# Mutations in a minibinder against GreA

The target is transcription elongation factor GreA from Bdellovibrionota.

Target sequence: MAQDTLTSILPITFRGKLMLESELKKLIHEERPQIIKAIEEARAHGDISENAEYDAAKERQGMIEGRIGEIQGKLAGVEAVDPATIKADKIVFGASVEIQDTETDEKSNYQIVGVDEADVKKGMISIISPLSRAMIGKKVADLVTVQSPKGDKEYEILAFKYV

Starting binder sequence: SREEIEKILEKIVEKLGDKELKEQFKNFKEAENDQEARQIYIFMIAIVKDKYYKKIKIILLLILFQ

Modelled complex:
């Protein structure tokens, strides 16, 4: 249905999905039991110190449960893609792209990934970032322009691959 | 089906009048295979969610009541 189409599908790499699932497992199987035990121990003390310790533990429990819900929601709305299996003659989600700033000749390498797995320091840019949006649908030798507060930047697509 | 997805995308592009979505709709129609087409489709939905998140319900209603 159209509603499922618009609300249910966002792309993520298999690596990104596995990382979210790993965090979820740690929260459910390690963090949650530990905080439940800490709350029980705080109740057993029975003094003013117990009240402060109990309140802090309950706050931490809320943070743990909130993160669990957040990750479950993200996982329910994603379609996992293995970039290595993509067969495309143009840049789409999952592409590892080498670009060159046409003004400075600086070269950069980025992989286009899901929003929840993006990390610019590791060269992983979100599919909805301005640079990614300019590159989707492009081929080697194409020029892309990205608007920034300091003016437009122009890049040339040097190469891309699916790994 | 790809034909059903195309009809949905066409309505979205017409309603929103977004130049970026128009360009990507052309890429969708020209896709070499269904995998490429699906990735462009998912990208277009990601654009809509990012740019028009307050209007998502209105867009869904327009599509459903066509």
């Amino acid at each position: 249905m159209a509603q499922d189409t618009l609300t249910s599908i966002l792309p993520i790499t298999f690596r990104g999905k596995l990382m979210l699932e790993s965090e979820l497992k740690k929260l459910i199987h390690e963090e949650r039991p530990q905080i439940i035990k800490a709350i029980e121990e705080a109740r057993a003390h029975g003094d003013i110190s117990e009240n402060a310790e109990y309140d802090a533990a309950k706050e931490r429990q809320g943070m743990i449960e909130g993160r669990i819900g957040e990750i479950q929601g993200k996982l329910a709305g994603v379609e996992a893609v293995d970039p290595a299996t993509i067969k495309a003659d143009k840049i789409v989600f999952g592409a590892s792209v080498e670009i060159q700033d046409t003004e400075t000749d600086e070269k950069s390498n980025y992989q286009i990934v899901g929003v929840d797995e993006a990390d610019v320091k590791k060269g992983m840019i979100s599919i909805i970032s301005p640079l990614s949006r300019a590159m989707i649908g492009k081929k080697v030798a194409d020029l892309v322009t990205v608007q920034s507060p300091k003016g437009d930047k122009e890049y040339e697509i040097l190469a891309f691959k699916y790994v | 089906s790809r034909e059903e997805i195309e009809k949905i995308l066409e309505k979205i592009v017409e309603k929103l009048g977004d130049k970026e979505l128009k360009e990507q709709f052309k890429n969708f129609k020209e896709a070499e295979n269904d995998q490429e087409a699906r990735q462009i489709y998912i990208f277009m939905i990601a654009i809509v969610k990012d740019k028009y998140y307050k209007k998502i319900k209105i867009i869904l209603l327009l599509i459903l009541f066509q």

All structures and effects on binding described here are computed predictions, not laboratory measurements.

1. The starting design is the first reference. Its I8 rests against target A2, E20 forms a salt bridge with target R133, and N33 hydrogen-bonds to the backbone of target K87. Is I8S+E20F+N33G a help, a hindrance or neither for predicted binding? A large hindrance. The mutant cannot be placed reliably on the target. Losing the polar links may be responsible, but the three mutations share the blame.

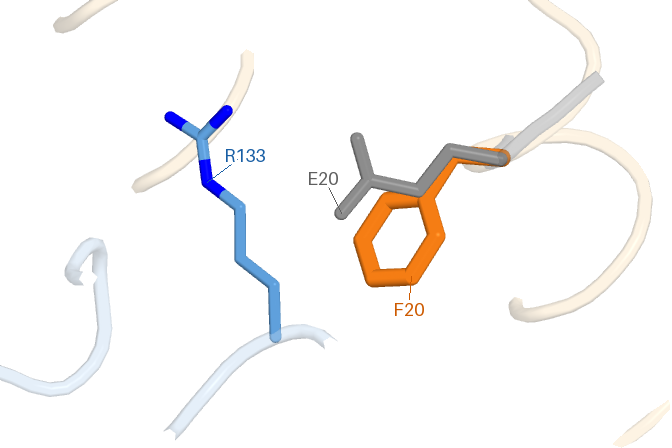
E20F near target R133, with the old side chain gray, the new one orange and the target residue blue. These views use one predicted model apiece and draw its polar contacts as dashes; the discussion ignores those that don't recur across predictions.

2. Binder E20, on helix 2, lies against target R133 and pairs with its charge. Does E20W alone leave predicted binding better or worse than the reference? Far worse. No dependable pose emerges, which suggests that an aromatic ring cannot stand in for the salt bridge.

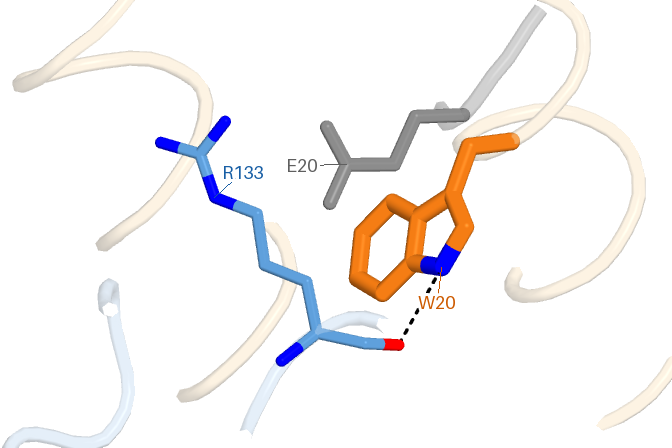
E20W beside target R133.

3. On binder helix 3, Q35 hydrogen-bonds to the backbone of target T85 and K87, Y41 touches target T5, and D50 pairs with target R133. True or false: Q35R+Y41F+D50K is expected to cost binding. True, and the loss is large. The binder's placement becomes uncertain. Repulsion between the new lysine and target R133 is plausible, though no mutation is isolated.

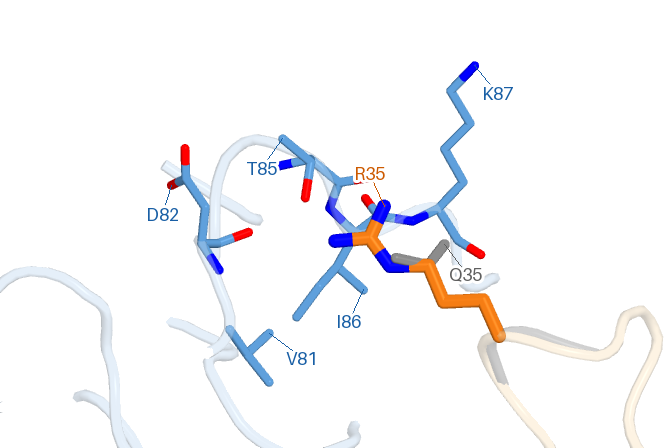
Q35R laid onto the earlier design's pose, with target V81, D82, T85, I86 and K87.

4. E20R reverses the charge of the binder residue paired with target R133. Is predicted binding preserved, improved or reduced? Greatly reduced. There is no trustworthy pose. The arginines may repel, but since tryptophan also fails here, loss of the acid is the simpler explanation.

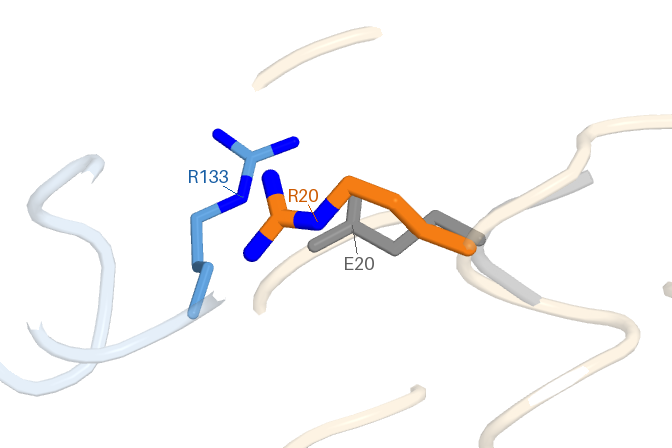
E20R laid onto the earlier design's pose, with target R133.

5. Besides its backbone hydrogen bonds, binder Q35 leans on target I86. What is your verdict on Q35M: help, hindrance or neither? Neither, really, in the prediction, so the reference stays. Methionine lies against target T85 and I86, where nonpolar contact may offset the lost hydrogen bonds.

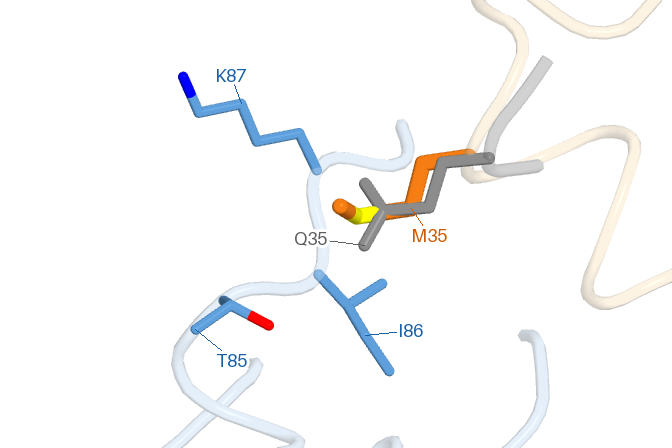
Q35M with target T85, I86 and K87.

6. Q35T+I45V shortens the binder's glutamine that reaches the target backbone and its helix 3 isoleucine that touches target L6. Is modelled binding better or worse? Worse. The pose is now doubtful. These shorter, branched side chains may fall short of their partners, but either mutation could be the cause.

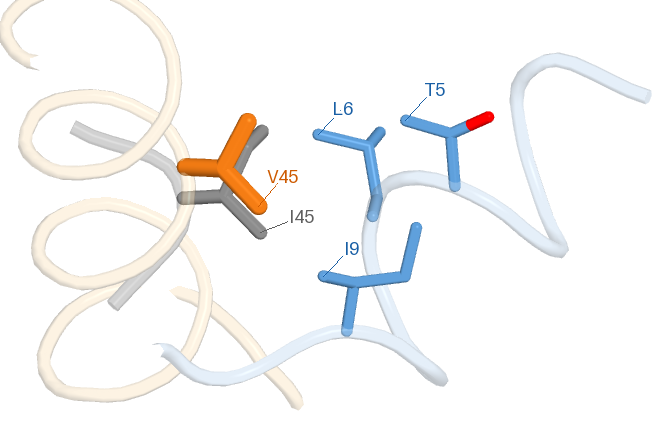
I45V with target T5, L6 and I9.

7. Binder I59, on helix 4, only grazes target L6. True or false: I59V costs some predicted binding. False; it is retained, and the reference is unchanged. Valine makes no lasting target contact, so that light touch probably matters little.

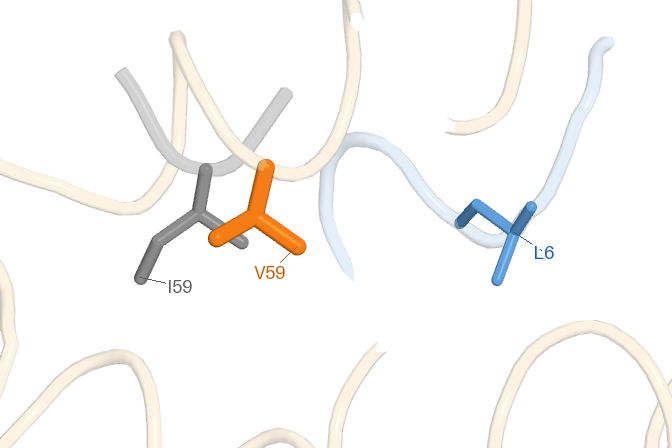
I59V near target L6.

8. On binder helix 3, E36 forms a salt bridge with target K90, R38 pairs with target E79, and I45 meets target L6. Is predicted binding preserved, improved or reduced following E36Q+R38F+I45V? Sharply reduced. No reliable complex results. Removing the charge pairs is a likely cause, although I45V also appears in the unsuccessful mutant 6.

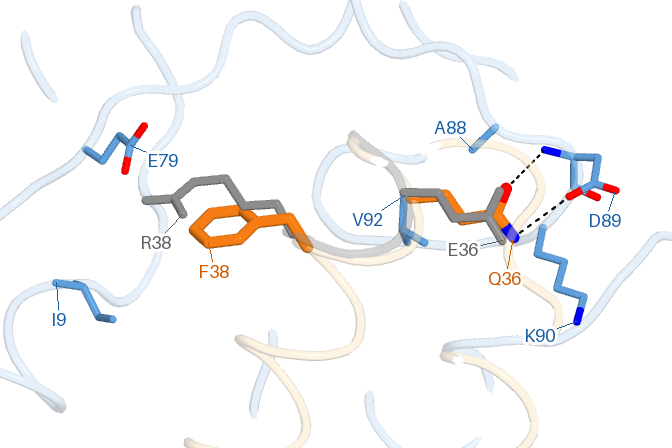
E36Q+R38F with target I9, E79, A88, D89, K90 and V92.

9. Binder I8, on helix 1, touches target A2, while Q39, on helix 3, sits against target V92. Would you call I8V+Q39R a help, a hindrance or neither? A major hindrance to predicted binding. With the pose unresolved, one can only infer that a charged arginine may suit the nonpolar surface around target V92 poorly; I8V could also contribute.

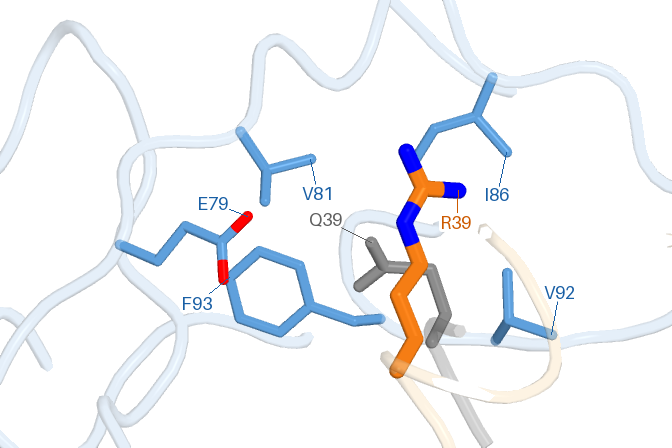
Q39R with target E79, V81, I86, V92 and F93.

10. Binder D50 touches target I128 and forms a salt bridge with target R133. Does D50F leave predicted binding better or worse? Better, and this mutant becomes the reference. The ring settles against target L10 and I128. Covering these hydrophobic side chains apparently outweighs losing both the salt bridge and binder I45's contact with target L6.

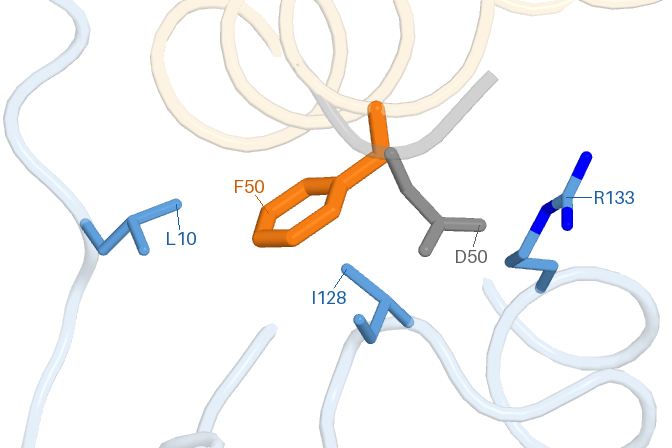
D50F with target L10, I128 and R133.

11. Binder L64, on helix 4, has no consistent contact with the target. True or false: L64E weakens modelled binding. False; it holds about level, and the mutation is not kept. The glutamate brushes target M1 and A2. Binder I45 regains target L6, and binder K49 trades packing against target S8 for backbone hydrogen bonds to target L6 and T7, with no evident net benefit.

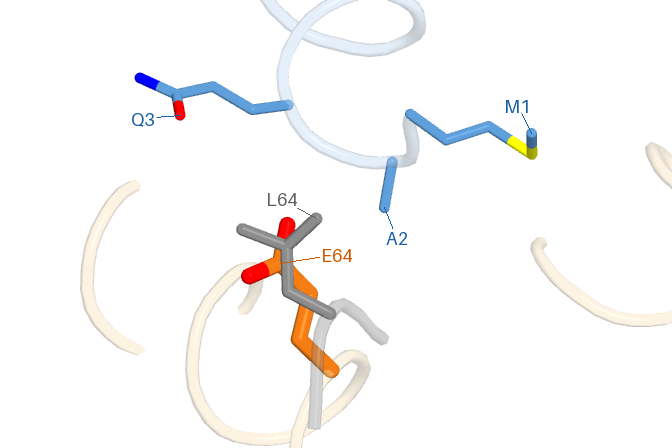
L64E with target M1, A2 and Q3.

12. Binder Q24, on helix 2, hydrogen-bonds to the backbone of target I136, and I42, on helix 3, touches target P11. Does Q24S+I42L preserve, improve or reduce predicted binding? It improves it, and both mutations enter the reference. S24 loses steady contact, but L42 reaches target I9 as well as P11, and binder I40 meets target V92. A better hydrophobic fit is plausible, though neither mutation is tested alone.

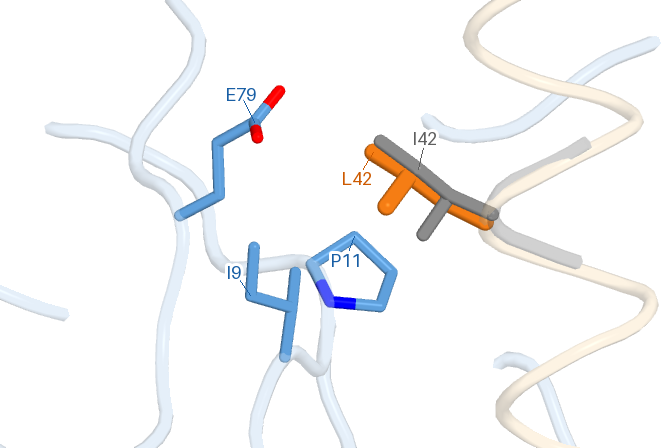
I42L with target I9, P11 and E79.

13. Binder I45 rests on target L6, A46 skims target L10 and I128, and L60, on helix 4, covers target L6 and T7. Is I45T+A46G+L60E a help, a hindrance or neither? A hindrance to expected binding. T45 hydrogen-bonds to the backbone of target I9, G46 keeps the faint contacts, and E60 retains only target L6. Reduced hydrophobic cover may explain this, and glycine may also loosen helix 3.

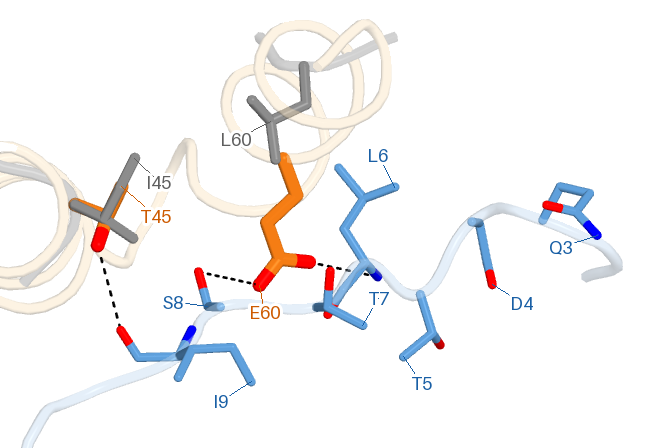
I45T+L60E with the target stretch from Q3 to I9.

14. Binder Q39 now lies against target V92 and F93. Is predicted binding better or worse with Q39L? Better, making this the new reference. Leucine keeps those partners and adds target V81 and I86, while binder Q35 shifts its hydrogen bond from the backbone of target T85 to the side chain. This hydrophobic patch seems to prefer a nonpolar residue to an amide, consistent with the poor result for the mutant carrying Q39R.

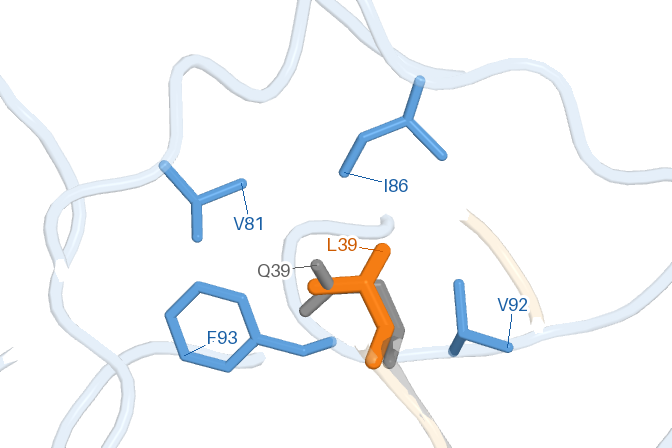
Q39L with target V81, I86, V92 and F93.

15. In this reference, binder I40 makes only glancing contact with target V92. True or false: I40L sacrifices some predicted binding. False; it is much the same, and I40 stays. Leucine sits more fully against target V92, binder Y41 meets target L6, and binder K51 is no longer close to the like charge of target R133. These changes look favorable, so the contacts do not explain the tie.

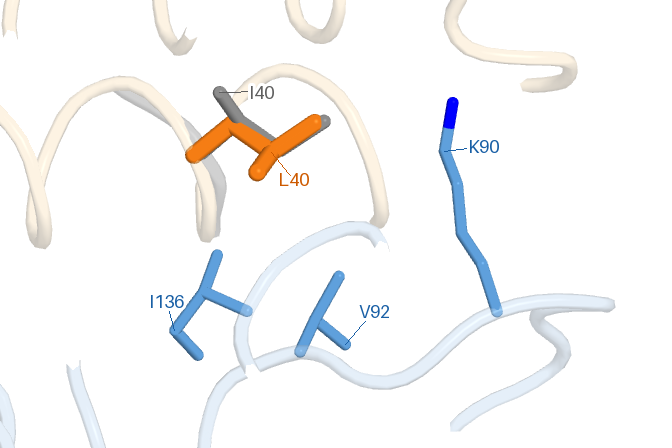
I40L with target K90, V92 and I136.

16. I40F puts a ring at the same binder position, on the fringe of target V92. Is computed binding preserved, improved or reduced? Preserved, with no change of reference. Phenylalanine reaches target V92, I136 and G137. Target K90 loses its salt bridge with binder E36, instead pairing with binder E30 and hydrogen-bonding to binder N27. As with leucine, extra packing here seems to bring little.

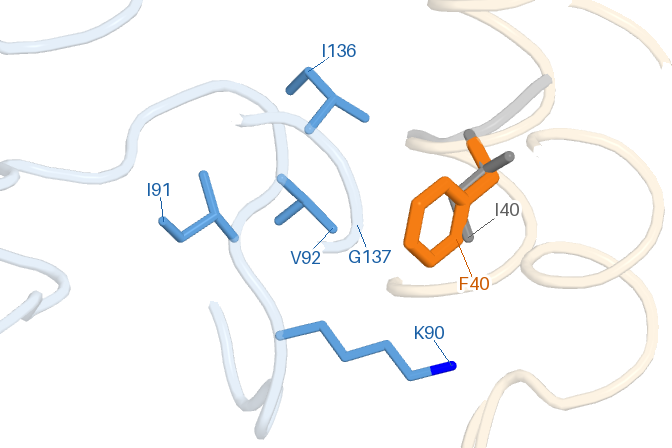
I40F with target K90, I91, V92, I136 and G137.

17. Binder I5 and K15, on helix 1, have no stable target contacts, while K49, on helix 3, hydrogen-bonds to target S8 and lies against it and target L10. What is your verdict on I5E+K15F+K49R: help, hindrance or neither? A help to predicted binding, and all three join the reference. R49 hydrogen-bonds to the backbone of target T7 and rests along target T7 and L10. Arginine's broad hydrogen-bonding tip may suit this backbone. E5 and F15 still lack target partners, but could act indirectly.

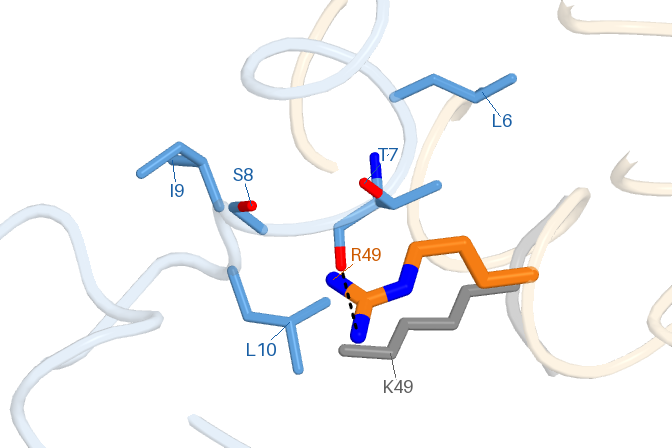
K49R with target L6, T7, S8, I9 and L10.

18. Binder S24 has no regular target partner, loop residue E32 sits near the like charge of target D89, and R38 pairs with target E79. Does S24Q+E32Q+R38H leave predicted binding better or worse? Neither; it looks about equal, so the reference stands. Q24 recovers the backbone hydrogen bond to target I136, Q32 lightly touches target D89, and H38 hydrogen-bonds to target E79. Binder E36 gains packing against target K90, while binder L42 loses it against target E79. The gains may balance the lost salt bridge.

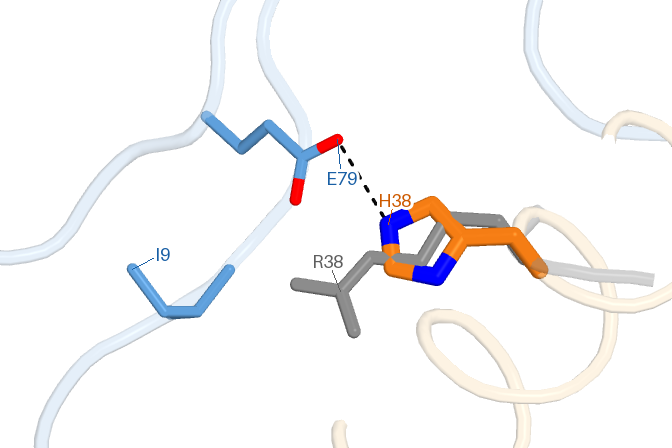
R38H with target I9 and E79.

The best design overall is mutant 17, which carries I5E+K15F+Q24S+Q39L+I42L+K49R+D50F. It has a confidently modelled interface and is predicted to bind far better than the start.

Final sequence: SREEEEKILEKIVEFLGDKELKESFKNFKEAENDQEARLIYLFMIAIVRFKYYKKIKIILLLILFQ

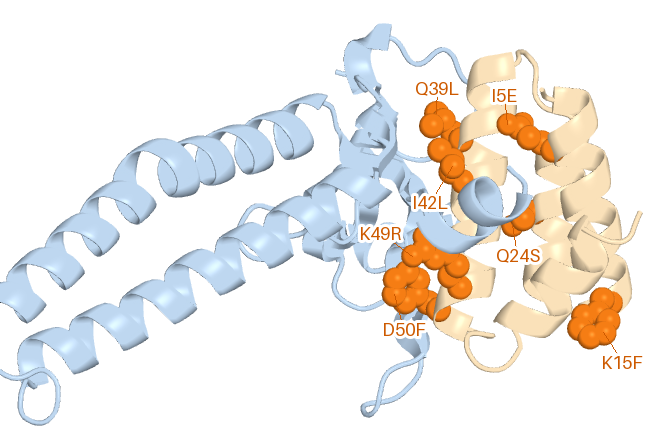
The whole final complex, with the target pale blue, the binder pale orange and side chains that differ from the start as orange spheres.

Against this target, the predictions favor a hydrophobic face on binder helix 3. The clearest evidence is for leucine at 39, against target V81, I86, V92 and F93, and phenylalanine at 50, against target I128. Binder L42 on target I9 and P11, and binder R49 along target T7 and L10, are supported only as parts of combined mutations. Binder I45 covers target L6, and binder F43, never varied, covers target I127, R133 and I136.

Around that face, the predictions favor keeping an acid at binder position 20 for target R133 and, less certainly, the pairing of binder E36 and R38 with target K90 and E79. The binder tolerates methionine at 35, leucine or phenylalanine at 40, valine at 59 and glutamate at 64, without clear gain. The predictions argue against aromatic or positive residues at binder position 20. On the weaker evidence of combined mutations, they also discourage positive charge at 39 or 50, and smaller or more polar residues at 45, 46 and 60.